Interviewer: The target is a DUF2237 domain-containing protein from Dothideomycetes.

Its sequence is: MSKSLNVLKQPLALHSTSPMTGYLRTGYCEVPASDFGNHSIAAEVTEEFLDFSARQGNDLRPIPGMKGGCKWCLCASRWLEAFQAKDREPAGEKIVPKVWLGATNEKALGKVRLEDLRGFAVDGDKQ

The starting nanobody is: QVQLVESGGGLAKPGGSLRLSCVATGTLSRIHAMGWYRQAPGKDRELVAEIFRGGLEVYADSVKGRFTISRDDAKNAVYLQMSDLKSEDTAVYYCNIEDAIRGGGEDEMEPYWGQGTRVTVSS

Here is the predicted structure of the unmutated complex.
Amino acid sequence: MSKSLNVLKQPLALHSTSPMTGYLRTGYCEVPASDFGNHSIAAEVTEEFLDFSARQGNDLRPIPGMKGGCKWCLCASRWLEAFQAKDREPAGEKIVPKVWLGATNEKALGKVRLEDLRGFAVDGDKQ
Amino acid sequence: QVQLVESGGGLAKPGGSLRLSCVATGTLSRIHAMGWYRQAPGKDRELVAEIFRGGLEVYADSVKGRFTISRDDAKNAVYLQMSDLKSEDTAVYYCNIEDAIRGGGEDEMEPYWGQGTRVTVSS
């Protein structure tokens, strides 16, 4: 059986079990065919993202335990929305969730460029 | 149930213009984003332009300054004004609408795709 690959074309890593995240609620950002929303981005949200995304109609706060610092498998389009808005928003780059490249499903690349993800990566952005 | 009807493709000369239109029929909950992707022969489908509900516009680098996206929320329509067309713009252009569907304590996203409309730019 093959495992899903991350955006670095390596085996997909676990993102979070507290909260239990992922479309399939396995803690992995798996993107099966039934996940039309493409919940591929292994994110750590900020309070600024939660506020921004709520204004855009994506209020995640009803999820138990959801607050700034929480890890979540985020819809790729919602990450892109925040990324593109950062220069227009008062909170700036704080609205863009940090990401783990090792836990971000390769299907994110259909929506977001790897170099843009690298700019917010926790697990590879030292160069 | 939801159907996207594309129009406006066709043949153009380099430097010419075309306007693509896409109208959604059926019931949509809350449109998150509307946009255009293209696929040239032998290449992967790529994002051309997208406009979010809040008005943010995203363009591929190759089309910035030449293409303009717009939307008409009353008609559930998205438009792509293509100017200064180049041979490398030759592709099948697909309309995409992402509908944000609320459920279960998190939003869901439902993508819809058109059948594609062909744009050919040749001298």

Every structure and binding effect discussed here is predicted rather than measured.

The first mutant is p.His32Gln/p.Pro111Met, in the binder's CDR1 and CDR3, where neither original residue has reliably modelled contacts. Which way, if any, would binding move?

Designer: Downward, by prediction. Neither version settles convincingly onto the target, so no contact explains why.

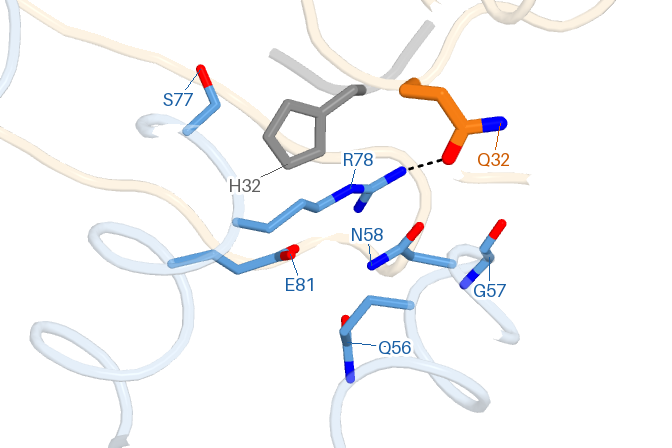
Edit p.His32Gln, old side chain gray and new orange, with target residues including Ser77, Arg78 and Glu81 in blue. Dashes in these pictures mark polar contacts in a single prediction; some don't hold up in repeat predictions, and the text doesn't count them.

Interviewer: Could p.Ala100Glu/p.Met109Thr, at two CDR3 positions with equally uncertain partners, boost affinity?

Designer: No, it likely reduces predicted binding. The binder's placement is still unresolved, and the starting design remains the current lead.

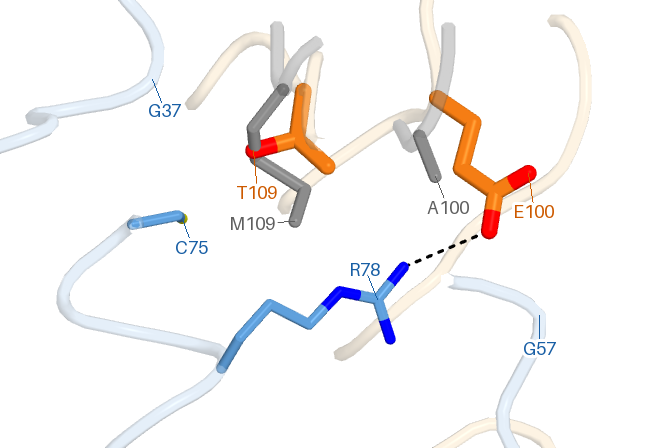
Edits p.Ala100Glu/p.Met109Thr with target Gly37, Gly57, Cys75 and Arg78.

Interviewer: What's the verdict on p.Leu56Ile in CDR2, again without defined contacts beforehand?

Designer: Favourable: predicted binding improves, and this becomes the current lead. The binder now has a credible placement, with Ile56 against target Phe52, Gln84 and Ala85. Branching nearer the backbone may fit that patch better.

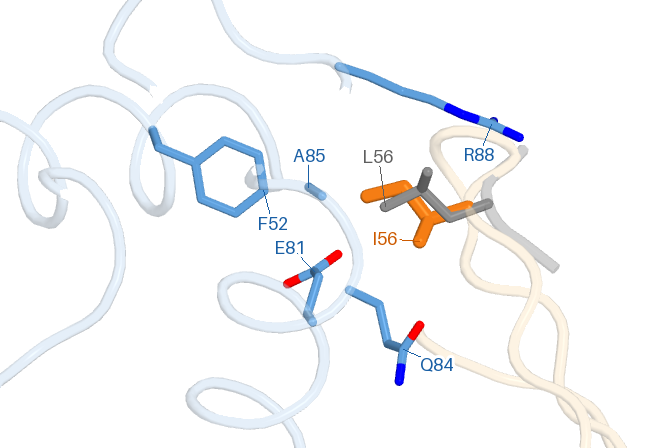
Edit p.Leu56Ile with target Phe52, Gln84, Ala85 and Arg88.

Interviewer: In CDR2, Glu57 grazes target Gln84, and Val58 rests against it. Where would p.Glu57Thr/p.Val58Met take binding?

Designer: Upward in the model, so both edits stay. Thr57 still only grazes Gln84, while Met58 also reaches target Leu80. Binder Arg30 gains a hydrogen bond to the target's Gly57 backbone. Methionine's longer nonpolar reach may help, but the edits aren't separated.

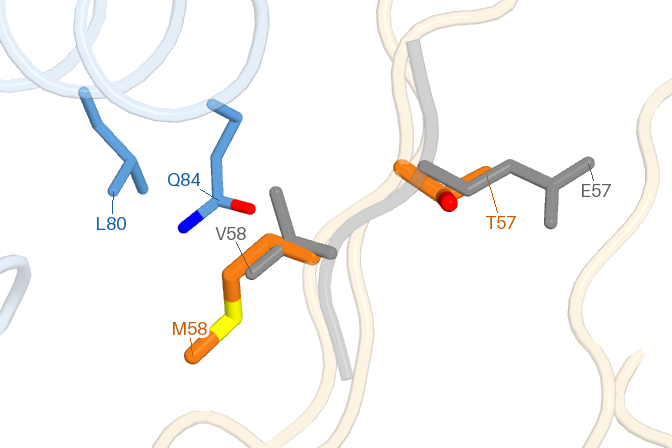
Edits p.Glu57Thr/p.Val58Met with target Leu80 and Gln84.

Interviewer: In CDR3, Glu98 hydrogen-bonds to target Ser77 and forms a salt bridge with Lys111, while Glu106 lies against target Leu60. Could p.Glu98Lys/p.Glu106Asp strengthen binding?

Designer: No, predicted binding falls sharply. The binder sits differently, with Lys98 against target Tyr23 and Asp106 lacking a stable partner. Reversing the charge beside Lys111 plausibly turns attraction into repulsion, though shortening residue 106 may also matter.

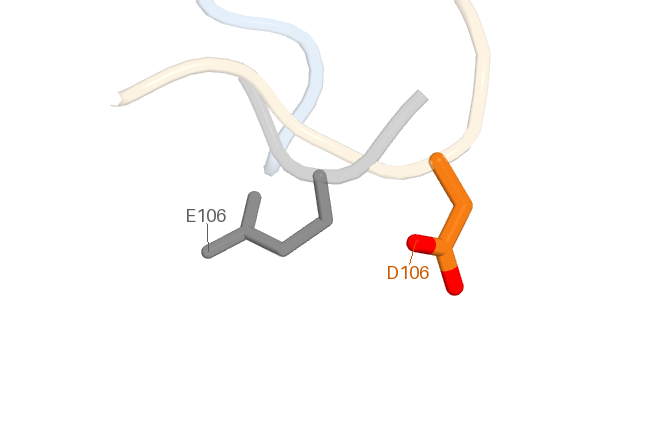
Edit p.Glu106Asp, with the earlier binder overlaid on the mutant and no target residue close enough to draw.

Interviewer: Glu50 in CDR2 also forms a salt bridge with target Lys111. How does p.Glu50Ser fare?

Designer: Unfavourably, with far weaker predicted binding and no dependable placement. Serine is short and uncharged, so this single edit suggests that pairing with the lysine helps anchor the binder.

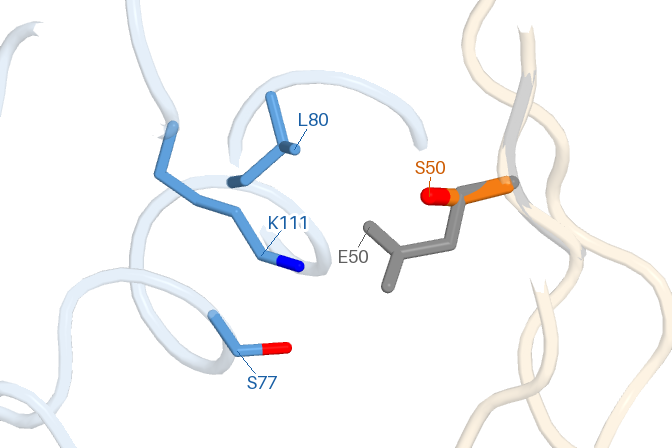
Edit p.Glu50Ser overlaid on the current lead, with target Ser77, Leu80 and Lys111.

Interviewer: Binder Ile56 now contacts target Phe52, Gln84, Ala85 and Arg88, and binder Met58 covers Leu80 and Gln84. In which direction would p.Ile56Asn/p.Met58Ile move binding?

Designer: Steeply downward, the prediction says, leaving no trustworthy contacts. Polar asparagine may suit that patch poorly, and isoleucine may lack methionine's reach. Either could contribute.

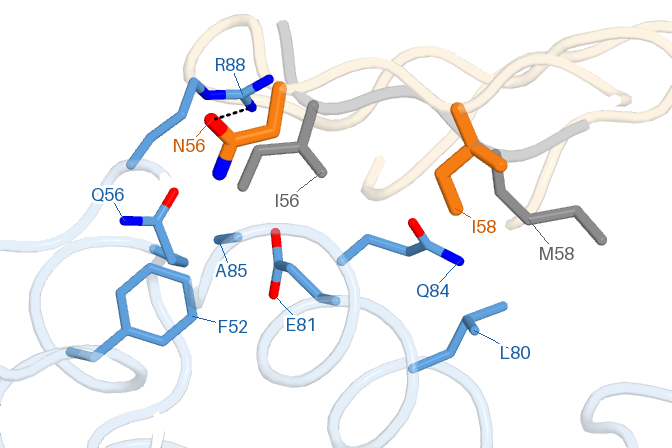
Edits p.Ile56Asn/p.Met58Ile with target Phe52, Leu80, Gln84 and Ala85.

Interviewer: The binder's own Phe52, in CDR2, leans on target Leu80 and Glu81, while its Gly54 brushes target Gln56. Could p.Phe52Asn/p.Gly54Ser raise affinity?

Designer: No, expected affinity drops greatly, and the placement becomes uncertain. Losing the ring probably removes useful packing, and serine may also disturb a turn that glycine allows.

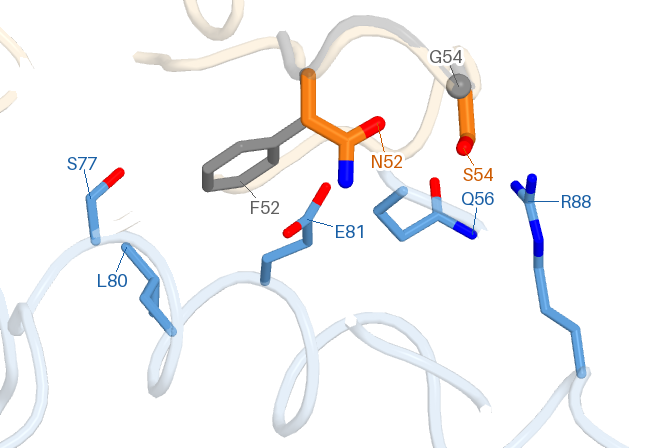
Edits p.Phe52Asn/p.Gly54Ser overlaid on the current lead, with target Gln56, Leu80 and Glu81.

Interviewer: Back to Ile56, nestled among target Phe52, Gln84, Ala85 and Arg88. What's the verdict on p.Ile56Glu?

Designer: Unfavourable, with weaker modelled binding. Glu56 gains a salt bridge to Arg88, but loses target Phe52 and approaches the negatively charged Glu81. Binder Met58 also leaves target Leu80. Repulsion and lost packing apparently outweigh the new charge pair.

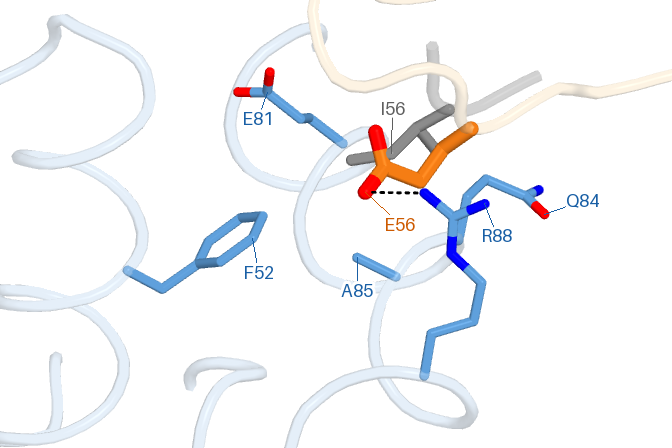
Edit p.Ile56Glu with target Phe52, Glu81 and Arg88.

Interviewer: Gly55 in CDR2 skims target Arg88, and Gly105 in CDR3 has no consistent partner. How would p.Gly55Ser/p.Gly105Ala shift binding?

Designer: Strongly upward in the prediction, making this the current lead. The Ser55 backbone hydrogen-bonds to Arg88, Ala105 meets target Ile63, and binder Arg53 gains a backbone hydrogen bond to target Gln56. Replacing flexible glycine may steady one or both loops, though neither edit can take the credit alone.

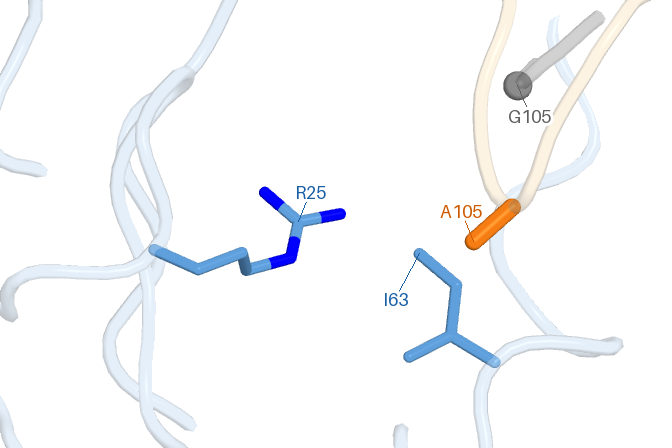
Edit p.Gly105Ala with target Arg25 and Ile63.

Interviewer: Arg30 in CDR1 now just brushes target Gly57, and Arg53 in CDR2 has that bond to Gln56. Could p.Arg30Gly/p.Arg53Ser boost binding?

Designer: No, it is expected to weaken it. Ser53 keeps the backbone bond, Gly30 has no lasting contact, and binder Glu106 stops packing against target Trp72. Those changes don't single out a cause.

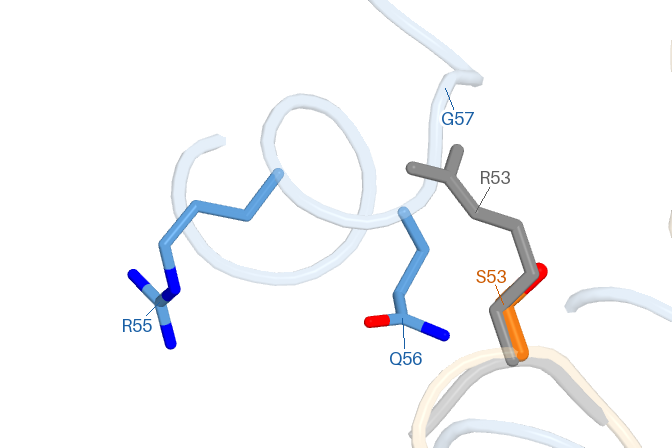
Edit p.Arg53Ser with target Arg55, Gln56 and Gly57.

Interviewer: Binder Met58 sits on target Leu80 and Gln84, and Ala105 on target Ile63. What's the call on p.Met58Tyr/p.Ala105Tyr?

Designer: Neutral. Predicted binding is about unchanged, so the current lead stands. Tyr58 keeps the same partners, and Tyr105 reaches target Pro64 as well as Ile63. Both sites seem to have room for a ring, with no net benefit from the pair.

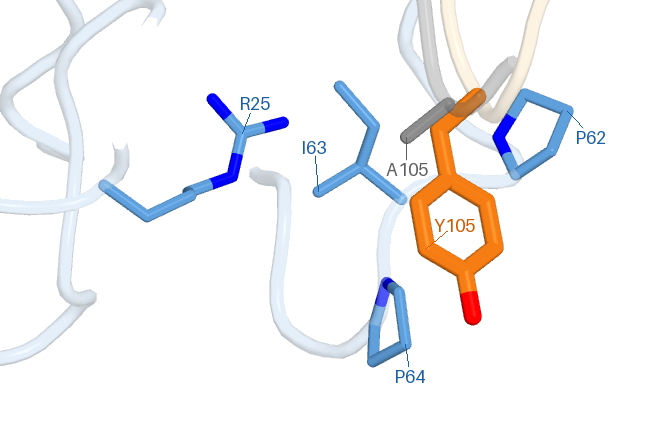
Edit p.Ala105Tyr with target Arg25, Pro62, Ile63 and Pro64.

Interviewer: In CDR3, Arg102 lightly touches target Asp59, while Ala105 still meets Ile63. Which way would p.Arg102Phe/p.Ala105Gly send binding?

Designer: Neither way; computed binding stays roughly put, and the edits aren't kept. Neither new residue holds a contact. This hints that the Ile63 contact is dispensable and that Ser55 mattered more earlier, although Phe102 could mask a loss.

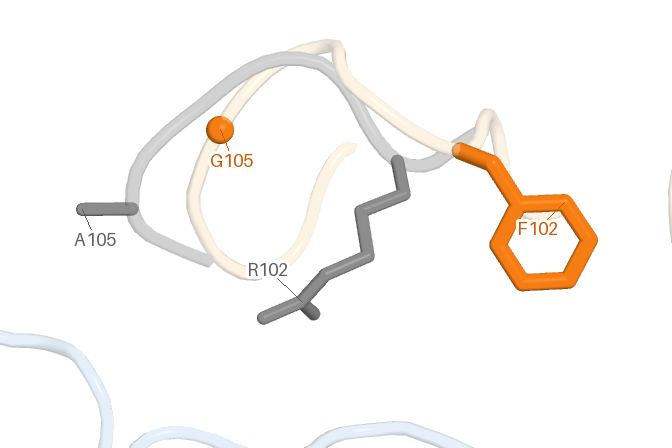
Edits p.Arg102Phe/p.Ala105Gly, with the earlier binder overlaid on the mutant and no target residue close enough to draw.

Interviewer: His32 in CDR1 hydrogen-bonds to target Ser77 and Arg78 and presses against Arg78 and Glu81. Binder Phe52 covers Leu80 and Glu81. Could p.His32Arg/p.Phe52Trp improve affinity?

Designer: No, predicted affinity is far lower, with no reliable placement. Both larger side chains may crowd this target helix, and arginine would bring positive charge near Arg78.

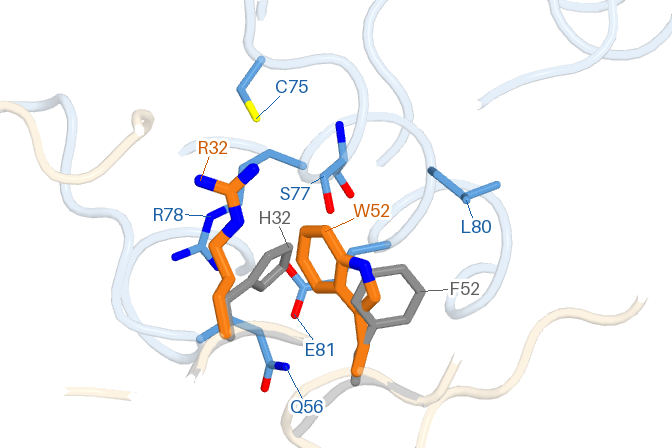
Edits p.His32Arg/p.Phe52Trp overlaid on the current lead, with target Ser77, Arg78, Leu80 and Glu81.

Interviewer: Ala100 in CDR3 makes glancing contact with target Arg78. What's the verdict on p.Ala100Trp?

Designer: Unfavourable, with much weaker computed binding. Trp100 lies against target Gly57 instead, and binder Glu106 loses its hydrogen bond and packing with target Trp72. The ring is probably too bulky here and displaces the loop.

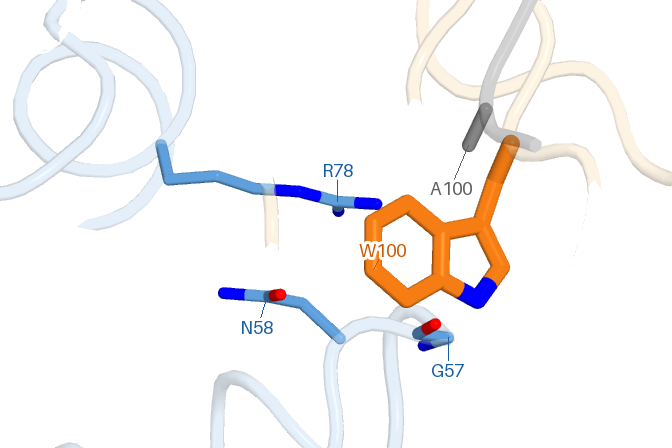
Edit p.Ala100Trp with target Gly57, Asn58 and Arg78.

Interviewer: With that same Ala100 beside Arg78, and CDR3's Pro111 resting on target Phe36, where would p.Ala100Ser/p.Pro111Gly move binding?

Designer: Upward, by prediction, and both edits are kept. Ser100 hydrogen-bonds to Arg78, while Gly111 only skims Phe36. Binder Phe52 now reaches target Ser77, and the backbones of Gly104 and Ala105 bond to target Asn58 and Arg25, respectively. Glu106 again loses its Trp72 contacts, so those seem inessential. A small hydroxyl group and a freer backbone may together let CDR3 settle better.

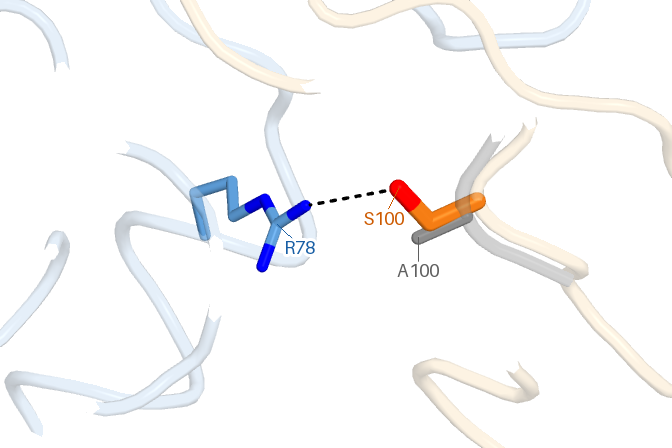
Edit p.Ala100Ser with target Arg78.

Interviewer: Which design comes out best overall?

Designer: That last mutant, which has a confidently modelled interface and far better predicted binding than the start. It carries p.Gly55Ser/p.Leu56Ile/p.Glu57Thr/p.Val58Met/p.Ala100Ser/p.Gly105Ala/p.Pro111Gly.

Its sequence is: QVQLVESGGGLAKPGGSLRLSCVATGTLSRIHAMGWYRQAPGKDRELVAEIFRGSITMYADSVKGRFTISRDDAKNAVYLQMSDLKSEDTAVYYCNIEDSIRGGAEDEMEGYWGQGTRVTVSS

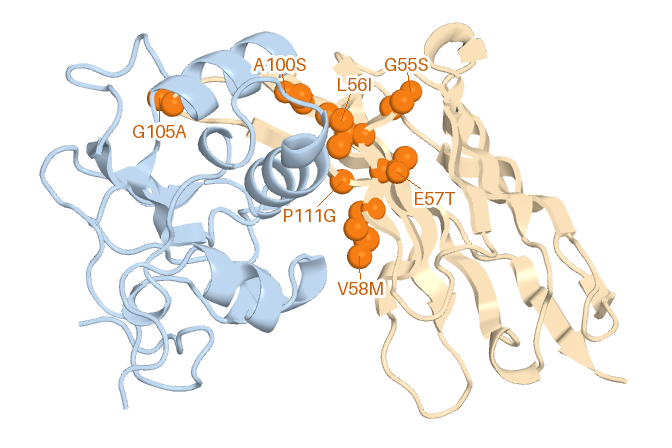
The whole final complex, target pale blue and binder pale orange, with side chains that differ from the start as orange spheres.

Interviewer: So what does this target want from a binder?

Designer: The predictions favour nonpolar CDR2 packing on the target's helical face around Leu80, Gln84 and Ala85: phenylalanine at binder position 52, isoleucine at 56 and methionine at 58, where tyrosine also seems tolerated. That loop's backbone, with serine at 55, adds hydrogen bonds to target Gln56, Gln84 and Arg88.

They also favour acids facing the target's basic residues. Binder Glu50 and Glu98 pair with Lys111, which also hydrogen-bonds to framework Tyr37. Binder Asp61 and Asp107 pair with Arg113 and Arg78, respectively, though no mutant probes them. Around target Arg78, the preferred combination includes polar His32 and small Ser100, with binder Met109 packed alongside. Binder positions 102 and 105 look permissive.

The predictions argue against removing the acids beside target Lys111, making binder position 56 polar or charged, and putting bulk at 100. On the evidence of paired edits, they also favour leaving the binder's His32 and Phe52 as they are.